# Designing a minibinder against a Desulfarculaceae glyoxalase

An arginine at the end of a strand marks one edge of the binding site on this Desulfarculaceae glyoxalase, a surface of strands and loops that mixes hydrophobic and charged side chains. The binder is a helical protein of 63 residues. All structures and binding effects described here, however plausible, are computed rather than measured.

Target sequence: MELKLDHVHLRCQDLEAAVSYYQKMLGGEVVARIEARGMPLVRMKVGDVFLAFSPQRDDEPEPQSGLHWGTYELGFWVDDVQRAYEELKAKGAEFVIEPMELRPGVWAAFFLAPDGVKIEILHRD

Starting binder: RFEKLEKAREEAGEFKGFADFLVDKLRYYIEESGDYSEEADDEAAEKLKAAIAKSPKGREAFK

Predicted complex (target, then binder):
């Protein structure tokens, strides 16, 4: 069996705000806008993976904040965490952990995205 | 092993969720490298304390 991660699906309180955020912050490129079972779905390419976005239904609960079981964060490898941090911060990203060397040769920083998503930028030498 | 880091986590108070998150990250990478020295423990504990002091938003984001 040969596998590749194709996508991560994000449920959004405000679909267009979330799509715009990932376009602005991570350089996402919208590759499809479709309707499935009467609901809009947006597919976006970010680096080597796709993100899928669909809107919250009226009967869905509020997004969870804080730590929860399952997906903890979305991690992206970058070539320079300090430089990526400065660029993202200038674009308005809300960092909760500024660049830190977790151990020699491993740098990370963490910021908040819409709908309670935490994003890690990571560099491993 | 990591007694100082874990003590700092226990002392996080309102930042418990943030501390849990960051301690998991620190320990994962430090242990992946095989570094169980007291120096690594000391440095990790100081990084946690400094991050808590610098990130008032961390309380809400990880609670």
């Amino acid at each position: 069996m040969e596998l590749k991660l194709d996508h991560v699906h994000l449920r959004c309180q405000d679909l267009e705000a979330a799509v715009s955020y990932y376009q602005k912050m991570l350089g996402g490129e919208v590759v499809a806008r479709i309707e499935a079972r009467g609901m809009p779905l947006v597919r976006m390419k970010v680096g080597d993976v796709f993100l899928a976005f669909s809107p919250q239904r009226d009967d869905e609960p509020e997004p969870q904040s804080g730590l929860h079981w399952g997906t903890y964060e979305l991690g992206f490898w970058v070539d320079d965490v300090q430089r990526a941090y400065e660029e993202l911060k200038a674009k308005g990203a809300e960092f909760v952990i500024e660049p830190m060397e977790l151990r020699p040769g491993v740098w990370a920083a963490f910021f908040l995205a819409p709908d309670g998503v935490k994003i890690e930028i990571l560099h491993r030498d | 092993r990591f007694e100082k880091l874990e003590k700092a986590r226990e002392e996080a108070g309102e930042f418990k969720g943030f501390a849990d998150f960051l301690v998991d990250k620190l320990r994962y990478y430090i242990e992946e490298s095989g570094d169980y020295s007291e120096e690594a423990d000391d440095e990790a504990a100081e990084k946690l304390k400094a991050a808590i002091a610098k990130s008032p938003k961390g309380r809400e984001a990880f609670k």

Each trial alters the running best, initially the starting binder, and is compared with it. Changes are always to the binder, and every residue mentioned with a number above 63 belongs to the target.

## Trial 1: G17D+K57Y

Gly17, on binder helix 2, grazes the target's Leu67, while Lys57, on helix 4, packs against Glu94 and forms a salt bridge with it. Replacing them with aspartate and tyrosine is predicted to be deleterious.

Asp17 still only brushes Leu67. Tyr57 keeps the packing but trades the salt bridge for a hydrogen bond, and Lys25 loses its bridge to Glu120. Weaker charge pairing may be responsible, though neither change is tested alone.

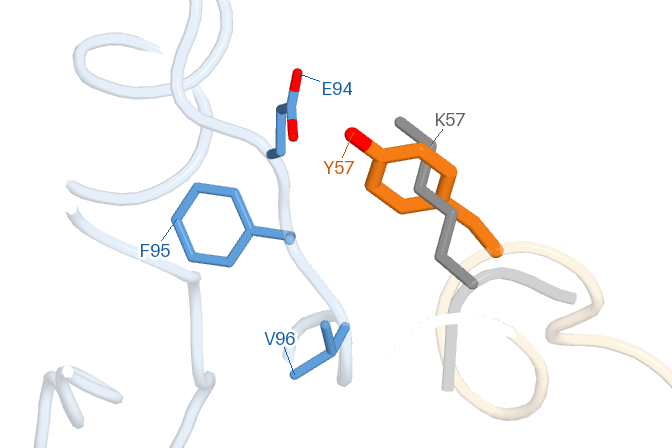
K57Y beside Glu94, Phe95 and Val96, with the old side chain gray, the new one orange and the target's residues blue. Each close-up shows one of several predicted models, with close polar atoms joined by dashes; a bond that most other predictions lack is treated as absent in the text.

## Trial 2: L26I

Leu26, on helix 2, rests against the target's Leu102. With isoleucine in its place, computed binding goes down.

Ile26 hardly reaches Leu102, and among other shifts Leu22 loses Met100 and Lys25 loses Glu120. Isoleucine is equally hydrophobic but branches closer to the backbone, so shape probably matters here.

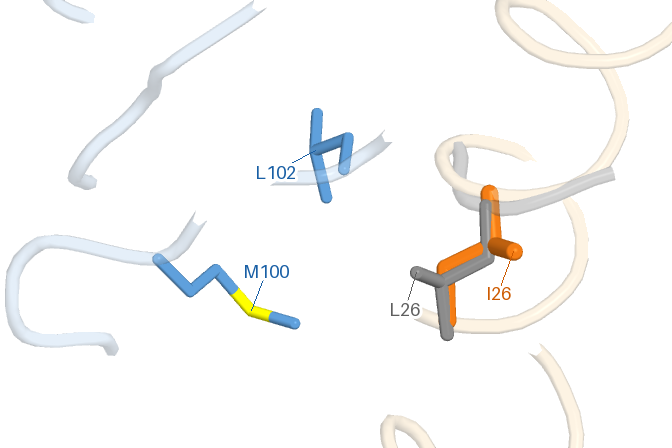
L26I with the target's Met100 and Leu102.

## Trial 3: K25Y

Lys25, also on helix 2, forms salt bridges with the target's Glu73 and Glu120 and packs against Phe110. Tyrosine here is strongly disfavored by the calculation.

No reliable bound structure emerges. Lysine offers a hydrocarbon stem to the phenyl ring and a positive tip to the glutamates, a combination that a bulky, neutral ring presumably cannot match.

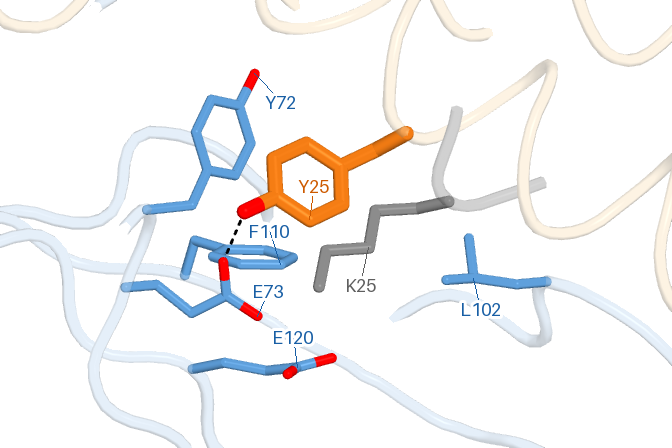
K25Y among Tyr72, Glu73, Leu102, Phe110 and Glu120.

## Trial 4: K25E+K57Q

This trial reverses the charge of Lys25, the partner of Glu73 and Glu120, and neutralizes Lys57, the partner of Glu94. The variant underperforms in silico.

Glu25 still lies against Phe110 but brings negative charge close to the target's glutamates. Gln57 packs on Val96 and no longer pairs with Glu94. Repulsion and lost salt bridges are likely causes, in unknown proportions.

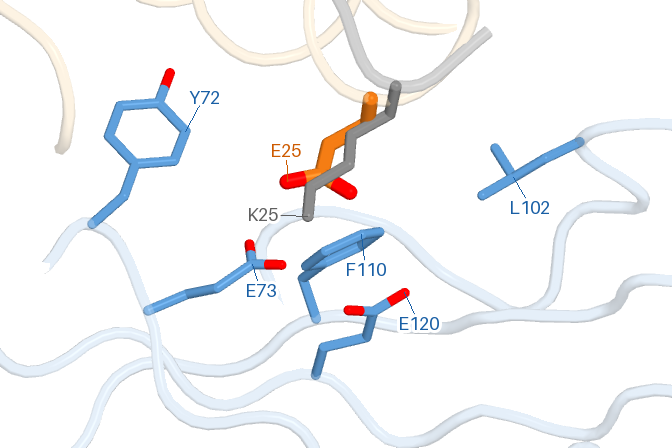
K25E with Tyr72, Glu73, Leu102, Phe110 and Glu120.

## Trial 5: D24E+A51D

Asp24, on helix 2, makes glancing contact with the target's Tyr72, as does Ala51, on helix 3, with Met100. Lengthening the first and charging the second is predicted to impair binding severely.

The calculation cannot place this variant with confidence. A carboxylate beside hydrophobic Met100 could be costly, but such faint original contacts do not explain so large an effect.

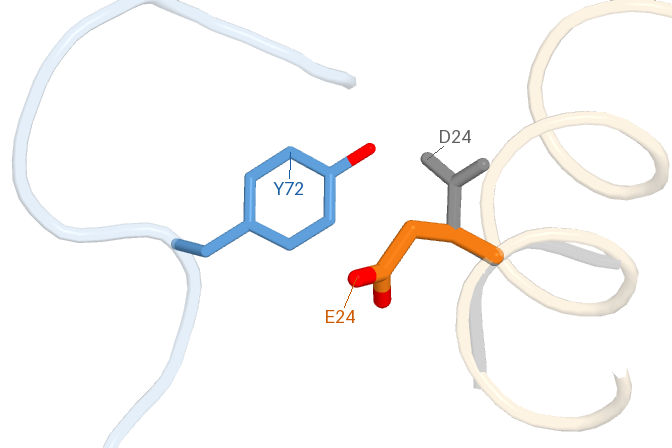
D24E near Tyr72, with the variant laid onto the earlier design's pose.

## Trial 6: F18M+S33Q

Both positions lie on helix 2, where Phe18 packs against the target's Ile97 and Ser33 against Arg103. The methionine and glutamine pair is predicted to be beneficial, and this design becomes the running best.

Each new residue keeps its predecessor's partner. Elsewhere, Leu22 gains Ile97, Lys25 gains Leu102, and Lys47 shifts its packing from Met100 to Glu101. Flexible methionine may let the helix settle more closely, but the gain cannot be assigned to either change.

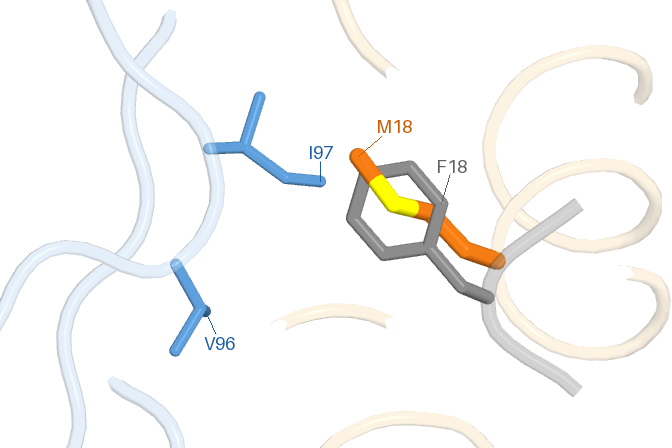
F18M beside Val96 and Ile97.

## Trial 7: Y29F+Q33M

Tyr29, on helix 2, packs against the target's Leu102, Arg103, Val106 and Arg124, and its backbone hydrogen-bonds to Arg103. Gln33 also leans on Arg103. With phenylalanine and methionine in these places, computed binding goes down sharply.

The resulting pose is too uncertain to interpret. Both changes remove polar groups near the target's arginines, which may leave those charges in less suitable surroundings. The tyrosine hydroxyl cannot be singled out.

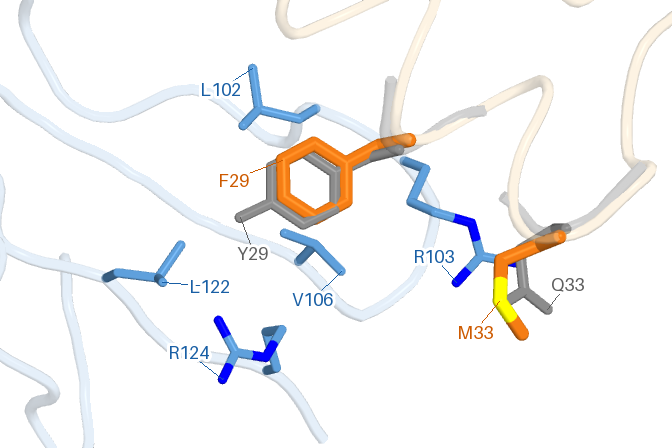
Y29F+Q33M with Leu102, Arg103, Val106, Leu122 and Arg124.

## Trial 8: E32Q

Glu32, on helix 2, forms salt bridges with the target's Arg103 and Arg124. Its neutral counterpart, glutamine, is disfavored by the calculation.

Gln32 makes no lasting contact with the target. Because the side chains are almost the same size, the negative charge is probably what holds this position against the arginines.

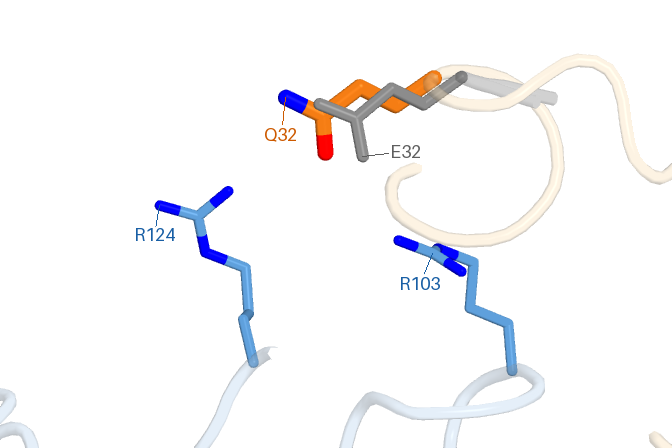
E32Q facing Arg103 and Arg124.

## Trial 9: K47R

Lys47, on helix 3, packs against the target's Glu101 and hydrogen-bonds to its backbone. Arginine is predicted to improve binding, and it joins Met18 and Gln33 in the running best.

Arg47 keeps the hydrogen bond, adds a salt bridge to Glu101 and packs against Leu102. Its longer reach and broad guanidinium group likely let it engage backbone and side chain together. Further along the binder, Lys54 gains contact with Glu98 and the Pro99 backbone, while Ser55 gives up its hydrogen bond to Val96 and packs against Ile97.

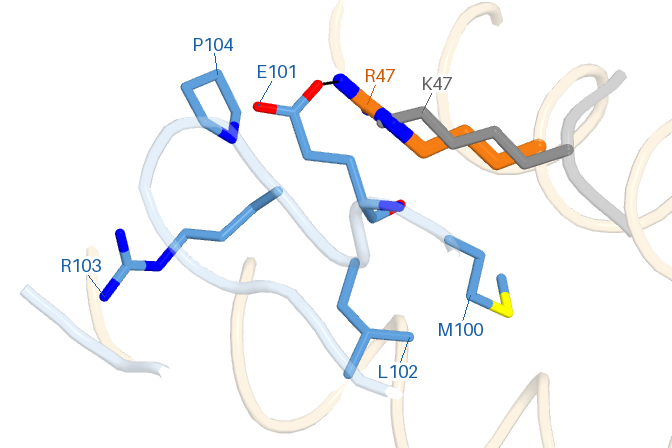
K47R alongside Met100, Glu101, Leu102, Arg103 and Pro104.

## Trial 10: K25E+S55L

Lys25 now touches Leu102 as well as Phe110, Glu73 and Glu120. Ser55, in the loop after helix 3, packs against Ile97 and hydrogen-bonds to the backbone of Glu98. Glutamate at 25 with leucine at 55 is predicted to be strongly deleterious.

No dependable pose is found. The charge reversal probably repels the target's glutamates again, and leucine has no hydroxyl to offer the backbone. The drop exceeds that of trial 4, but both the accompanying change and the parent design differ.

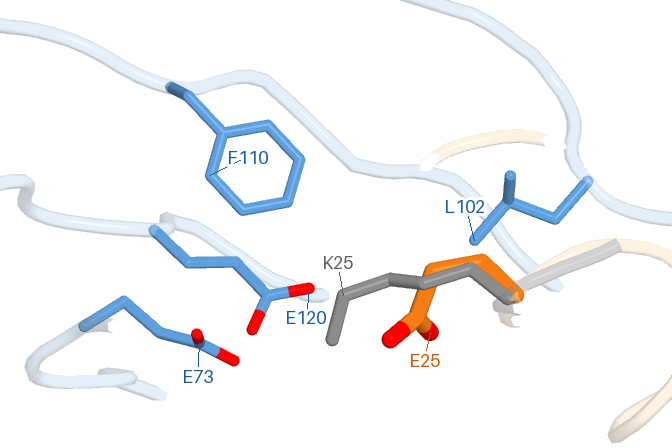
K25E near Glu73, Leu102, Phe110 and Glu120, with the variant laid onto the earlier design's pose.

## Trial 11: R47H

Arg47 pairs with the target's Glu101, hydrogen-bonds to its backbone and packs against Leu102. Histidine at this position underperforms in silico by a wide margin.

His47 retains only the backbone hydrogen bond, and Ser55 loses Ile97. A shorter, mostly neutral side chain seems unable to supply the salt bridge or reach Leu102, although that may not account for the whole drop.

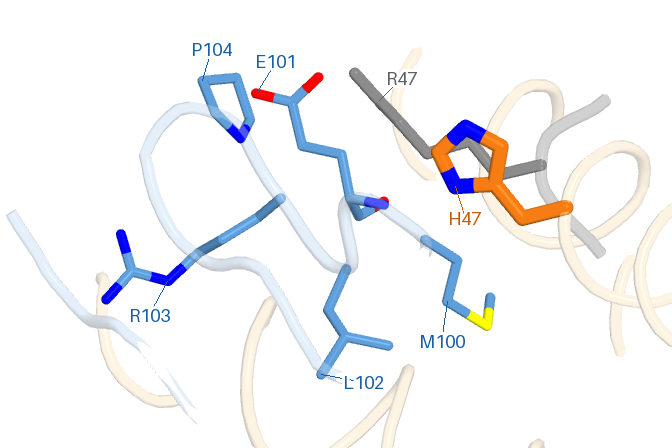
R47H with Met100, Glu101, Leu102, Arg103 and Pro104.

## Trial 12: Y29K

Tyr29, whose ring sits among the target's Leu102, Arg103, Val106 and Arg124, becomes lysine. Computed binding goes down steeply.

Lys29 preserves the backbone hydrogen bond and most of the packing, but loses the packing on Arg124 and brings a positive charge close to it. Repulsion, together with the loss of the ring's broad surface, is the likely cause.

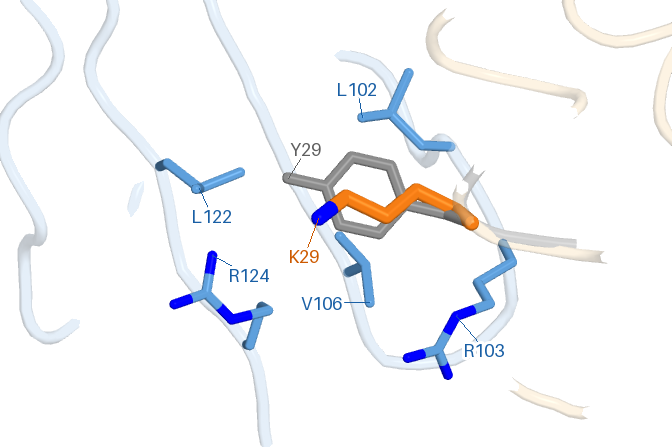
Y29K among Leu102, Arg103, Val106, Leu122 and Arg124.

## Trial 13: F21W+F62L

Phe21, on helix 2, packs against the target's Leu67, Tyr72, Ile97 and Phe110. Phe62, on helix 4, shares Leu67 and Ile97 and also touches Val96 and Lys118. Enlarging the first to tryptophan while shrinking the second to leucine is heavily disfavored by the calculation.

The variant has no well-defined position on the target. Tryptophan may crowd this hydrophobic patch, leucine may underfill it, or both.

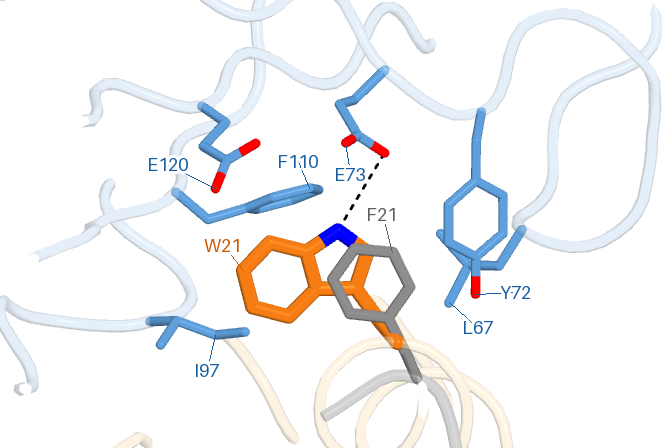
F21W with Leu67, Tyr72, Glu73, Ile97, Phe110 and Glu120.

## Trial 14: E32D+R47N

Glu32 bridges to the target's Arg103 and Arg124, and Arg47 engages Glu101 and Leu102. Shortening them to aspartate and asparagine is predicted to impair binding.

Asp32 keeps its charge yet makes no stable contact, suggesting that length matters too. Asn47 holds only the Glu101 backbone, and Lys54 stops packing against Glu98. Lost salt bridges plausibly explain the decline, but the contacts do not show why it is milder than with histidine at 47.

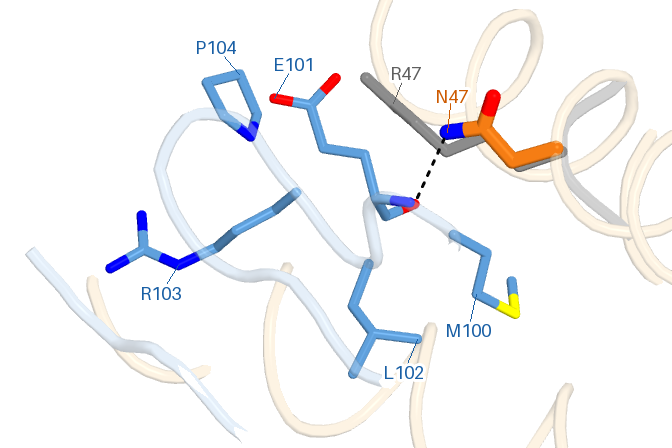
R47N beside Met100, Glu101, Leu102, Arg103 and Pro104.

## Trial 15: K57L+F62L

On helix 4, Lys57 pairs with the target's Glu94 and packs against Val96, while Phe62 contacts Leu67, Val96, Ile97 and Lys118. Leucine at both positions is predicted to be highly deleterious.

The calculation gives no trustworthy pose. Losing a charge and a ring together may loosen this helix's hold. F62L also appears in trial 13, which makes it a suspect, but it is never tested alone.

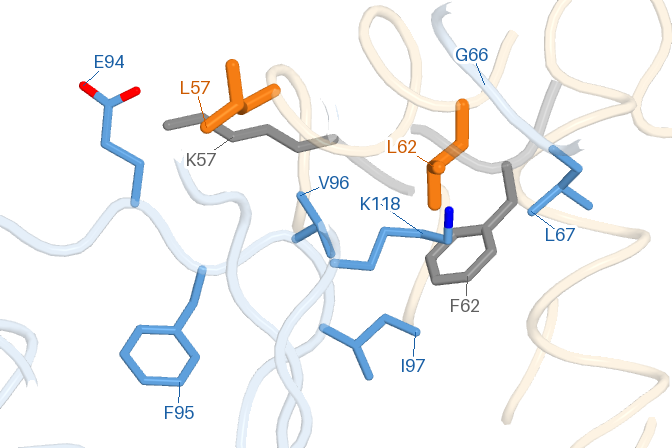
K57L+F62L with Gly66, Leu67, Glu94, Phe95, Val96, Ile97 and Lys118.

## Trial 16: F21Q

Phe21 lies against the target's Leu67, Tyr72, Ile97 and Phe110. The glutamine variant substantially underperforms in silico.

Gln21 touches only Tyr72. Phe62 also loses Leu67, and Lys57 loses its salt bridge to Glu94. A smaller polar side chain probably leaves the hydrophobic patch poorly filled, unsettling helix 4 as well.

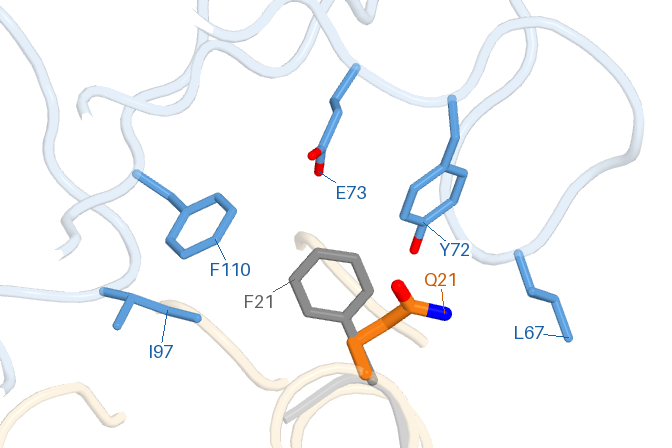
F21Q among Leu67, Tyr72, Glu73, Ile97 and Phe110.

## The final design: F18M+S33Q+K47R

The best design overall comes from trial 9. It is predicted to bind far better than the starting binder, and its interface is modelled with confidence.

Final binder: RFEKLEKAREEAGEFKGMADFLVDKLRYYIEEQGDYSEEADDEAAERLKAAIAKSPKGREAFK

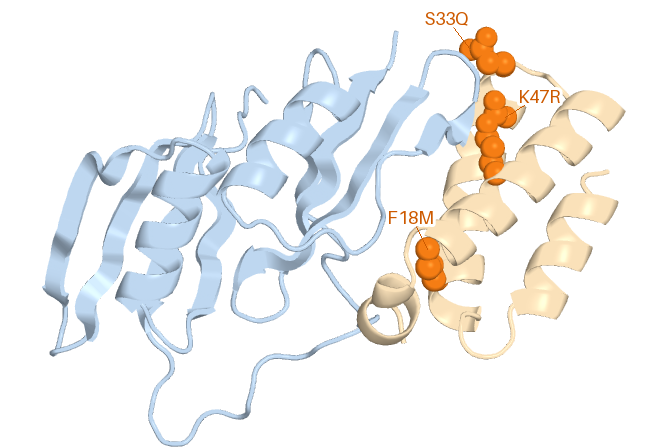
The whole final complex, with the target pale blue, the binder pale orange and the side chains that differ from the start as orange spheres.

## What this target wants from a binder

The predictions favor a helix 2 that combines hydrophobic packing with matched charges. Phenylalanine at binder position 21 covers the patch around the target's Leu67, Ile97 and Phe110, and leucine at 26 reaches Leu102. Lysine at 25 meets Glu73 and Glu120, while tyrosine at 29 and glutamate at 32 engage Arg103 and Arg124. Methionine at 18 and glutamine at 33 are favored as a pair.

On helix 3, the calculation prefers arginine at 47, which reaches both Glu101 and Leu102. Ser55, Lys57 and Phe62 appear worth keeping, though each is changed only in combination.

The predictions argue against like charges near the target's glutamates or arginines, shorter or neutral replacements for salt-bridging residues, and a polar side chain at 21. Even a swap as mild as isoleucine for leucine at 26 lowers computed binding, so shape and reach deserve as much attention as chemical class.